User: The target is FlgN from Eubacteriales.

Target sequence: MDNQNGTTDLLEEFAASIEQLAHTIEGIARLEEEKAETASLGYHDRMDGILKREQVYILKLRGLEQKRLRLAEAMGWKGLTFRQILSQSTPEQAGRLSPLFTGLDSQIKHLREVKDTAERMIQVRLREFNMILSNTTGGGCDENGVPVKGPSSFFHDRYV

Starting minibinder: MSEEEKLEKELEELFKERKEFKEKFKEIEEKLKEKGVKVEIRGNGEIIIYAKKPEIVSEDVIKLALKYIEISSKYLLLALRLASYILRFLESML

Predicted starting complex, target first:
């Protein structure tokens, strides 16, 4: 009975770390959607802000993972996968952890889907930029070493 | 080098690159502003150069606009690499 309180406390801290990881991944998925929209609309100064926020999420993920690993070691699960942890868990532990591992796995799969969509949209913009950059330098230089300008269809002047 | 050490080194490089690109972007914007120019990239792929008079849009301005596009491209590449890093990190947990 007395040892159950200490082990139950560790189990609940470990479970909380999994929940916090899943929540953080959900936030990252929303940020990936913002990346796709930002790239599609051409707002490059906003992209830096998005990447800065993503760096904060990455640091949070790393901190939560370190906490998870420390708690896993305290539970005797050092170096084990989630599947291995479940196979070694008591029925009470497995009942607590199995839905959390499933939820985490679901969030990672969702992030992969959102990331793949965002990547496709970003790749379109990259191809457009590479075409502009190649055309302005692809004709080489004139006899004085001055780069030849690309097609005018890529640049439009607006006088205010 | 362990997989964890490779991921840690990759993350440090990605954070450093973002800061470098931000500084380069600010430098280009300041040079454009000094010439009385603003550059806008629209969602339809058009590049708009705003200036008060046509003679302001010199070859030097065009070169700065190209650098602006180059840095924008580097931000997009960084966005892809950060997303790839995150997924590889998460999959290494499983």
């Amino acid at each position: 009975m007395d040892n159950q309180n200490g082990t139950t406390d560790l189990l609940e801290e470990f479970a909380a770390s999994i929940e916090q990881l899943a929540h953080t991944i959900e936030g990252i998925a929303r940020l990936e959607e913002e990346k796709a929209e930002t790239a599609s609309l051409g707002y490059h100064d906003r992209m830096d802000g998005i990447l800065k926020r993503e760096q904060v999420y990455i640091l949070k993920l790393r901190g939560l993972e370190q906490k998870r690993l420390r708690l896993a070691e305290a539970m005797g699960w050092k170096g084990l996968t989630f599947r291995q942890i479940l196979s070694q868990s008591t029925p009470e532990q497995a009942g607590r952890l199995s839905p959390l591992f499933t939820g985490l796995d679901s969030q990672i799969k969702h992030l992969r889907e959102v990331k793949d969509t965002a990547e496709r949209m970003i790749q379109v913009r990259l191809r457009e930029f590479n075409m502009i950059l190649s055309n302005t330098t692809g004709g080489g230089c004139d006899e004085n070493g001055v780069p030849v300008k690309g097609p005018s269809s890529f640049f439009h002047d607006r006088y205010v | 080098m362990s997989e964890e050490e490779k991921l840690e080194k990759e993350l440090e490089e990605l954070f450093k690159e973002r800061k470098e690109f931000k500084e380069k972007f600010k430098e280009i914007e300041e040079k454009l502003k000094e010439k009385g120019v603003k550059v806008e990239i629209r969602g339809n792929g058009e590049i708009i150069i705003y200036a008060k008079k046509p003679e302001i849009v010199s070859e030097d301005v065009i070169k700065l606009a190209l650098k602006y596009i180059e840095i924008s491209s580097k931000y997009l590449l960084l966005a892809l690499r950060l997303a790839s890093y995150i997924l590889r990190f998460l999959e290494s947990m499983l």

Advisor: All structures and binding effects here are predictions from modelled interfaces, not measurements.

User: Tell me if F15I+I41L+I47V in the binder compromises binding.

Advisor: No, predicted binding is intact, and the starting design remains the incumbent. I15 trades the target's Q55 and L59 for K52, while L41 lets go of target F129. The shorter V47 loses target I132 but adds backbone pairing with F154, which may compensate.

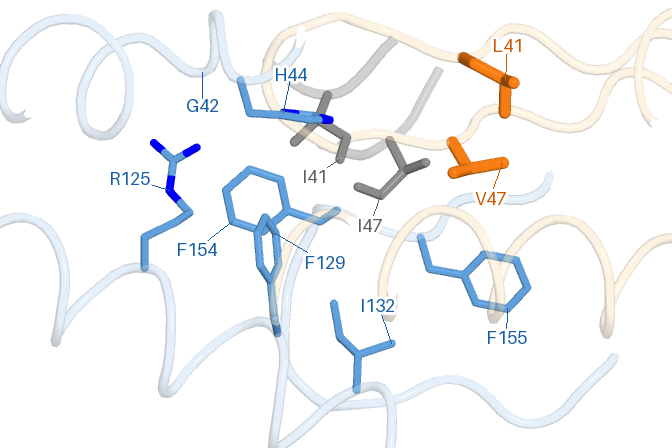
I47V and I41L near target F129, I132 and F155, with old side chains gray, new ones orange and target residues blue. Each close-up shows one of several predicted models, with close polar atoms joined by dashes; the text counts only contacts that most of the models share.

User: Does E46S+L77R+F89Q favour binding or disfavour it?

Advisor: Neither, the prediction suggests. Q89 gives up most of the ring's packing on target L61, R62 and E65, and S46 only grazes target H156. R77 still rests on target L126 and adds a hydrogen bond to N130, possibly offsetting those losses.

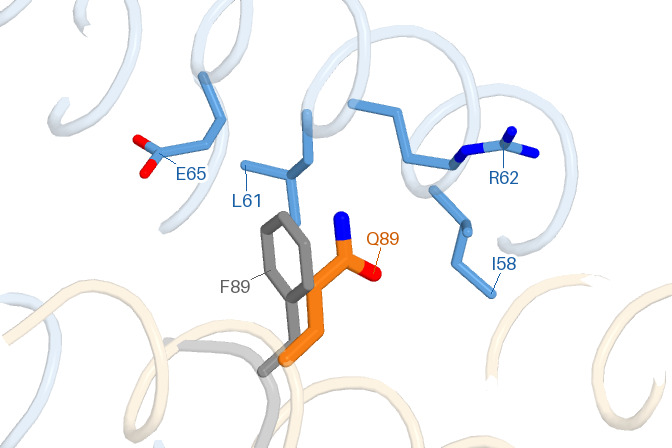
F89Q beside target L61, R62 and E65.

User: Any binding benefit from L76H+A83L+M93F?

Advisor: None. It's a predicted liability, and the pose shifts. Binder L76 nestles among target A39, I122, R125, L126 and F129; the more polar histidine meets only K35 and I122. L83 gains target I28 and E32, and F93 moves toward target F82. Losing the leucine's hydrophobic fit plausibly matters, though no substitution is isolated.

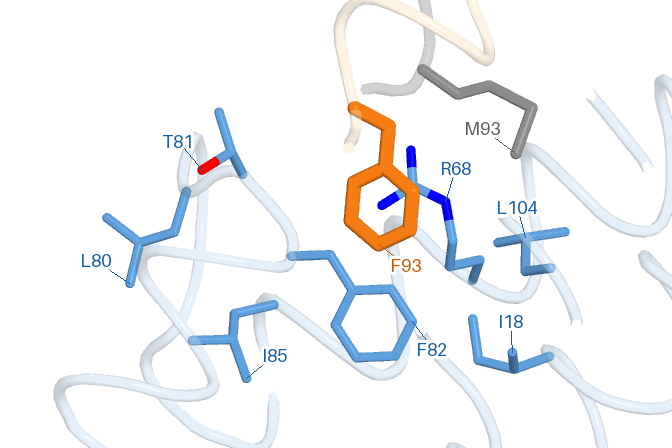
M93F among target I18, R68, F82 and L104.

User: Should Y50F+K53Q+A65T be avoided?

Advisor: Not necessarily; it's modelled as neutral. F50 and T65 loosen their hold on target R158 and F155, respectively, and Q53 drops a marginal contact with target Y159. These side-chain contacts seem to have some slack.

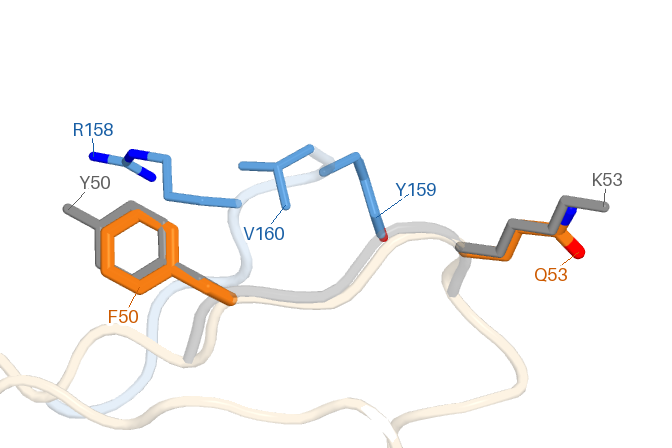
Y50F and K53Q beside target R158, Y159 and V160.

User: Tell me if E59M+I69D+L80F compromises binding.

Advisor: Yes, predicted binding is severely compromised. Binder I69 lies against target F129 and L133; aspartate loses L133 and puts a charge on a greasy surface, probably at a high desolvation cost. The larger F80 adds target K35 and A118, and could also contribute. Binder position 59 makes no lasting contact either way.

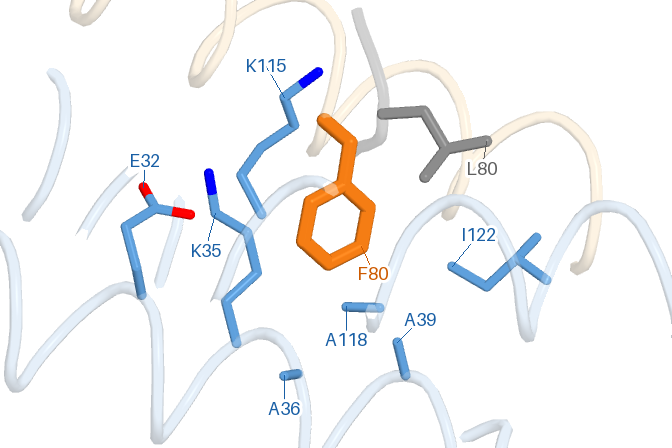
L80F among target K35, A118 and I122.

User: Does K22D+L87M+L94I favour binding or disfavour it?

Advisor: Neither, as modelled. M87 preserves the packing on target L111, R112 and K115, and I94 that on target F82 and I108, as suits conservative hydrophobic swaps. D22 brings a like charge near target D48, perhaps balanced by its new hydrogen bond to H44.

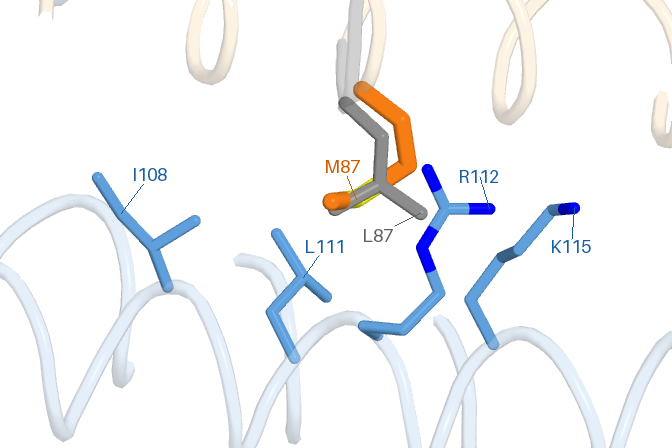
L87M beside target L111, R112 and K115.

User: Any binding benefit from L14H+E46H+L90F?

Advisor: None; the predicted loss is large. F90 meets the same target residues as leucine, I25, L61 and I108. H46 adds a hydrogen bond to target H156, and H14 loses only a faint touch on target Q55. Those contacts hardly explain the drop. The ring at 90 may be too bulky, and binder R18 also loses its hydrogen bond to target Q55.

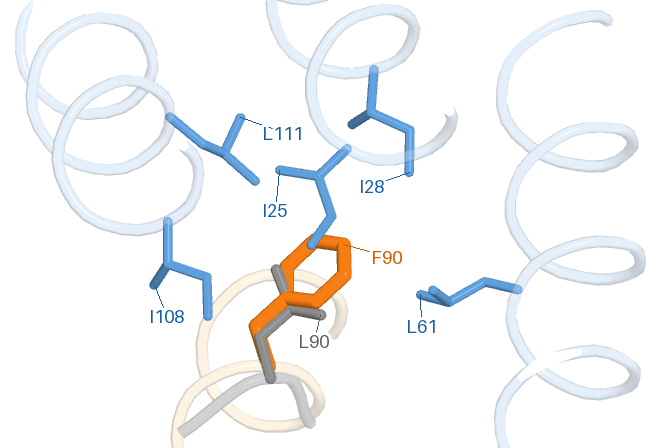
L90F among target I25, L61 and I108.

User: Should L66E+S72I+L76R be avoided?

Advisor: Yes, computed binding drops, with a change of pose. E66 swaps packing on target T136 and F155 for a salt bridge to R158. I72 and R76 both lose target F129, although the arginine bonds to the backbone of target A39. The new polar links appear to be poor replacements for hydrophobic packing.

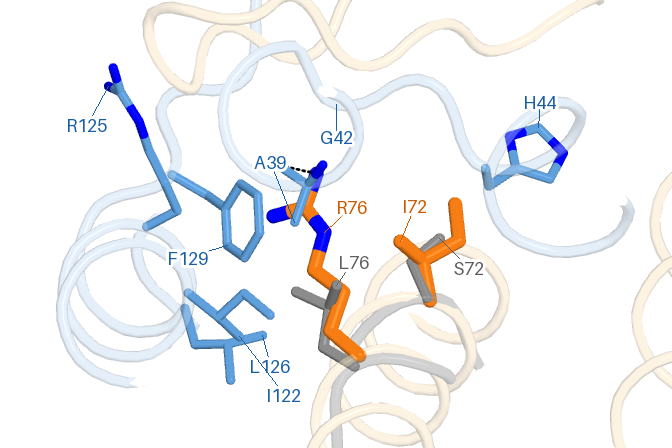
L76R and S72I near target A39, H44 and F129, with the old binder overlaid on the new pose.

User: Tell me if G43L+A51D+L77F compromises binding.

Advisor: Yes, binding is predicted to weaken. Binder A51 pairs its backbone with target R158 and V160, whereas D51 disengages, suggesting that the end of the strand pairing frays. L43 picks up target Y43, but F77 only skims target L126, where leucine sits firmly.

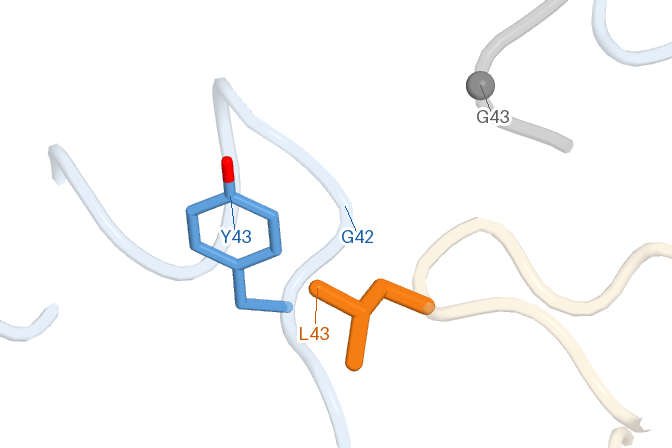
G43L beside target G42 and Y43, with the old binder overlaid on the new pose.

User: Does L11A+K53L+E70L favour binding or disfavour it?

Advisor: Neither, by the prediction. A11 surrenders most of the packing on target I58 and R62, but binder F15 and E8 take up contact there, perhaps covering the gap. L70 leans on target L133 as glutamate does, and position 53 remains marginal beside target Y159.

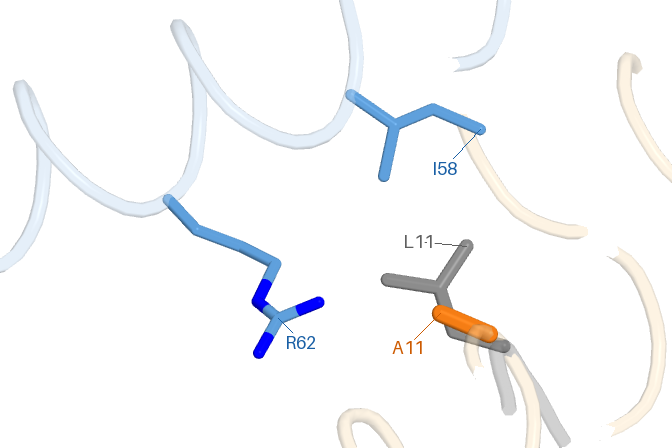
L11A beside target I58 and R62.

User: Any binding benefit from E46Q+L78I+A83W?

Advisor: None. It's a computed liability. W83 reaches beyond target K115 to E32 and L111, while binder A79 loses its hydrogen bond to target K35 and binder I86 loses target I28. The indole may wedge its neighbours away. I78 keeps target L51, and Q46 adds a hydrogen bond to target H156.

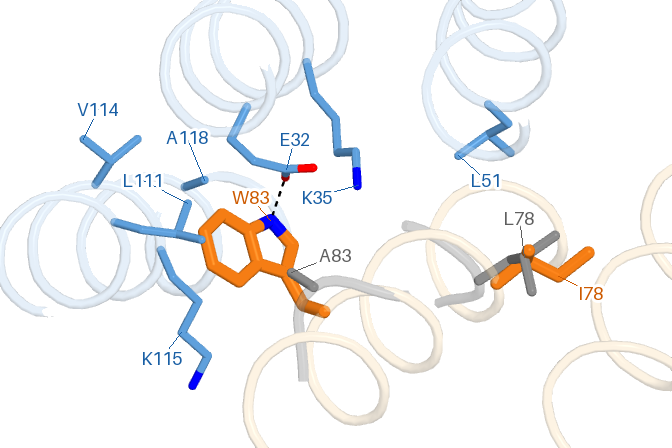
A83W and L78I near target E32, L51, L111 and K115.

User: Should A51E+E70Q+A79K be avoided?

Advisor: Yes, predicted binding drops sharply. E51 loses alanine's backbone pairing and sits near the like charge of target D157. K79 forms a salt bridge with target E32, but fitting its long chain among target K35, L51 and I122 may crowd the site. Q70 retains target L133, so the alanine substitutions are the likelier causes.

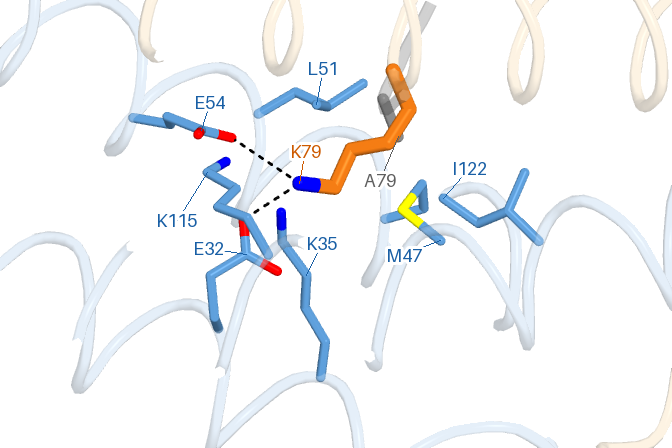
A79K among target E32, K35, L51 and I122.

User: Tell me if L11Y+I69K+S72F compromises binding.

Advisor: Yes, modelled binding suffers, and the binder repositions. K69 only brushes target F129 and L133, so charge of either sign seems unsuited there. F72 leaves target F129 for A39, G42 and Y43 while keeping H44. Y11 moves from target I58 and R62 toward D48 and L51, making the cause hard to separate.

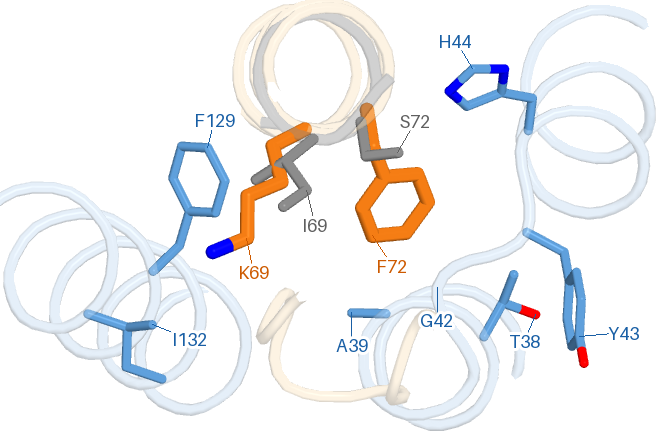
S72F and I69K near target A39, Y43, H44 and F129.

User: Does N44G+I47V+L82Q favour binding or disfavour it?

Advisor: It favours predicted binding, and this variant becomes the incumbent. Where L82 simply touches target L51, glutamine hydrogen-bonds to that residue's backbone and to target E54 and Q55, while packing on I58. An amide, both donor and acceptor, seems well matched to this partly polar patch. G44 adds a backbone hydrogen bond to target E128. V47 repeats its pairing from the earlier neutral variant, which points toward the other substitutions.

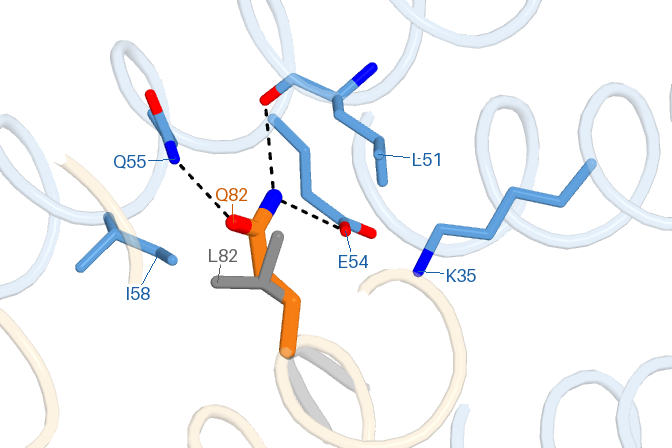
L82Q among target L51, E54, Q55 and I58.

User: Any binding benefit from F15Q+I41V+E91M on that incumbent?

Advisor: No predicted benefit, no harm. Q15 largely loses the ring's packing on target Q55 and L59, and V41 keeps target R125 and F129. M91 replaces the salt bridge to target R112 with packing, so that charge pair appears dispensable.

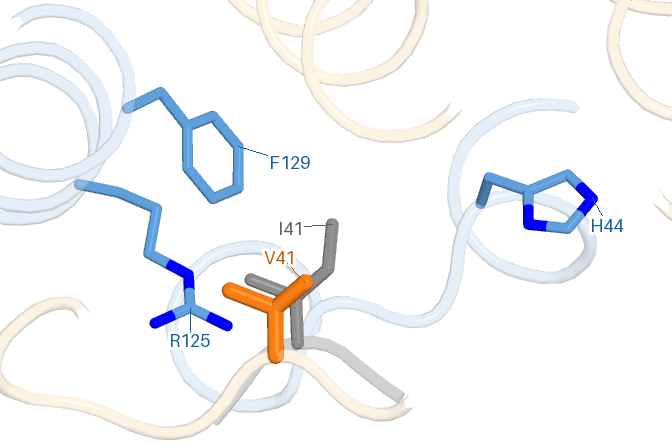
I41V near target H44, R125 and F129.

User: Should E29L+E46D+L77K be avoided?

Advisor: Yes, binding is expected to drop, though the direct contacts don't show why. D46 still meets target H156, K77 still meets target L126, and L29 removes a like charge near target D45. Elsewhere, binder E8 and L11 lose their hold on target R62, which may contribute.

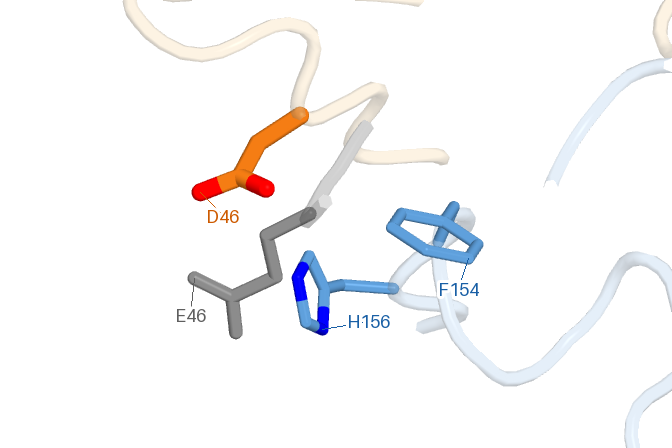
E46D beside target F154 and H156.

User: Tell me if L78W+A83L+L94F compromises binding.

Advisor: Yes, heavily, according to the prediction. W78 loses target L51 and finds no stable partner. L83 adds target E32 and L111, and F94 adds target L104 and D105, yet the binder's first helix loses contacts with target Q55 and I58. Every variant enlarging A83 fares worse, suggesting limited room.

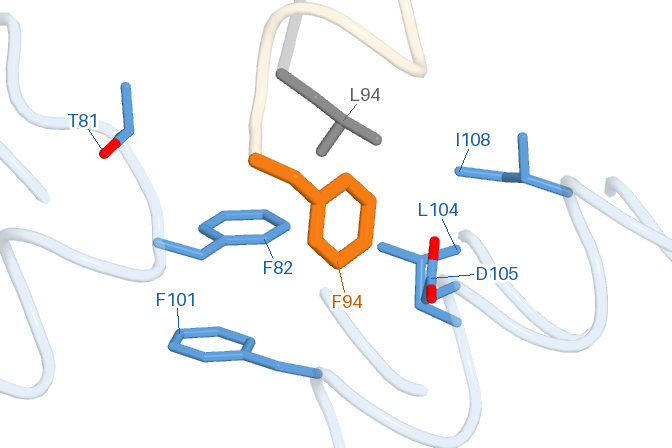
L94F among target F82, L104, D105 and I108.

User: Does S73K+Y75Q+L94Q favour binding or disfavour it?

Advisor: It favours binding in the prediction and becomes the incumbent. K73 keeps target F129, lays its long stem on L126 and hydrogen-bonds to N130. Q75 exchanges tyrosine's bond to target D48 for one to the H44 backbone, and packs on target H44 and M47. These gains presumably outweigh Q94's lost packing on target F82 and I108.

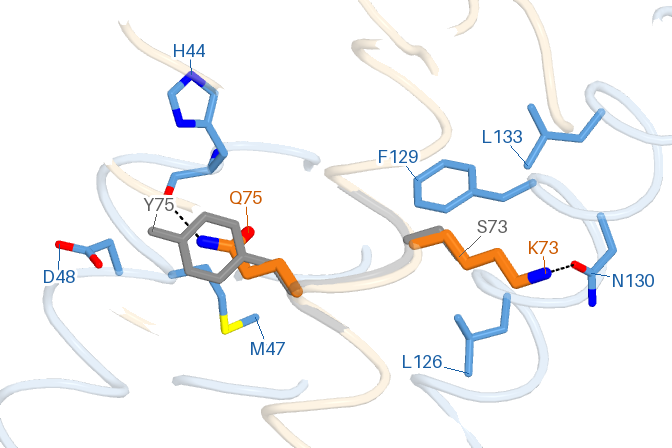
Y75Q and S73K near target H44, M47, L126 and N130.

User: Which design is best overall?

Advisor: The predictions favour the one carrying N44G+I47V+S73K+Y75Q+L82Q+L94Q, whose interface is confidently modelled.

Final binder: MSEEEKLEKELEELFKERKEFKEKFKEIEEKLKEKGVKVEIRGGGEVIIYAKKPEIVSEDVIKLALKYIEISKKQLLLALRQASYILRFLESMQ

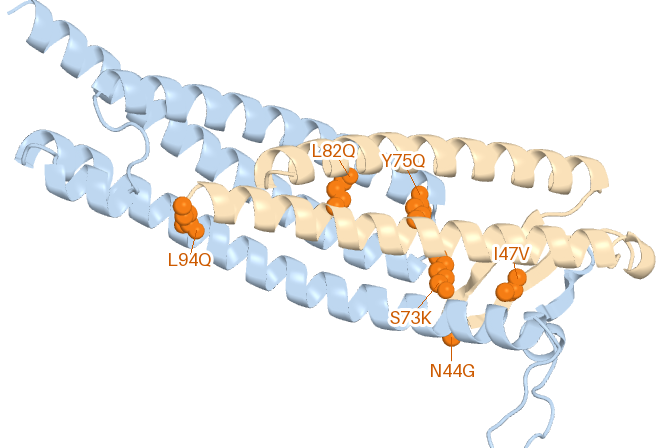
The whole final complex, with the target pale blue, the binder pale orange and side chains that differ from the start as orange spheres.

User: What does this target want from a binder?

Advisor: Substitutions come in groups here, so individual preferences are inferred. The predictions favour an aliphatic face on the binder's second helix: I69 and L76 around target F129, L80 on target I122, and I86, L87 and L90 against the patch containing target I28, L61 and L111. Between them, binder positions 79 and 83 do best as alanine.

They also favour backbone pairing of binder residues 47 to 51 with target F154 to V160, and hydrogen bonds bordering the hydrophobic face: K73 to target N130, Q75 to target H44, Q82 to target E54 and Q55, and G44 to target E128.

They disfavour charge at binder position 69, histidine or arginine at 76, acids at 51, and extra bulk at 79 and 83, possibly also at 72, 78, 80 and 90. Binder positions 15, 53, 89 and 91 look more forgiving.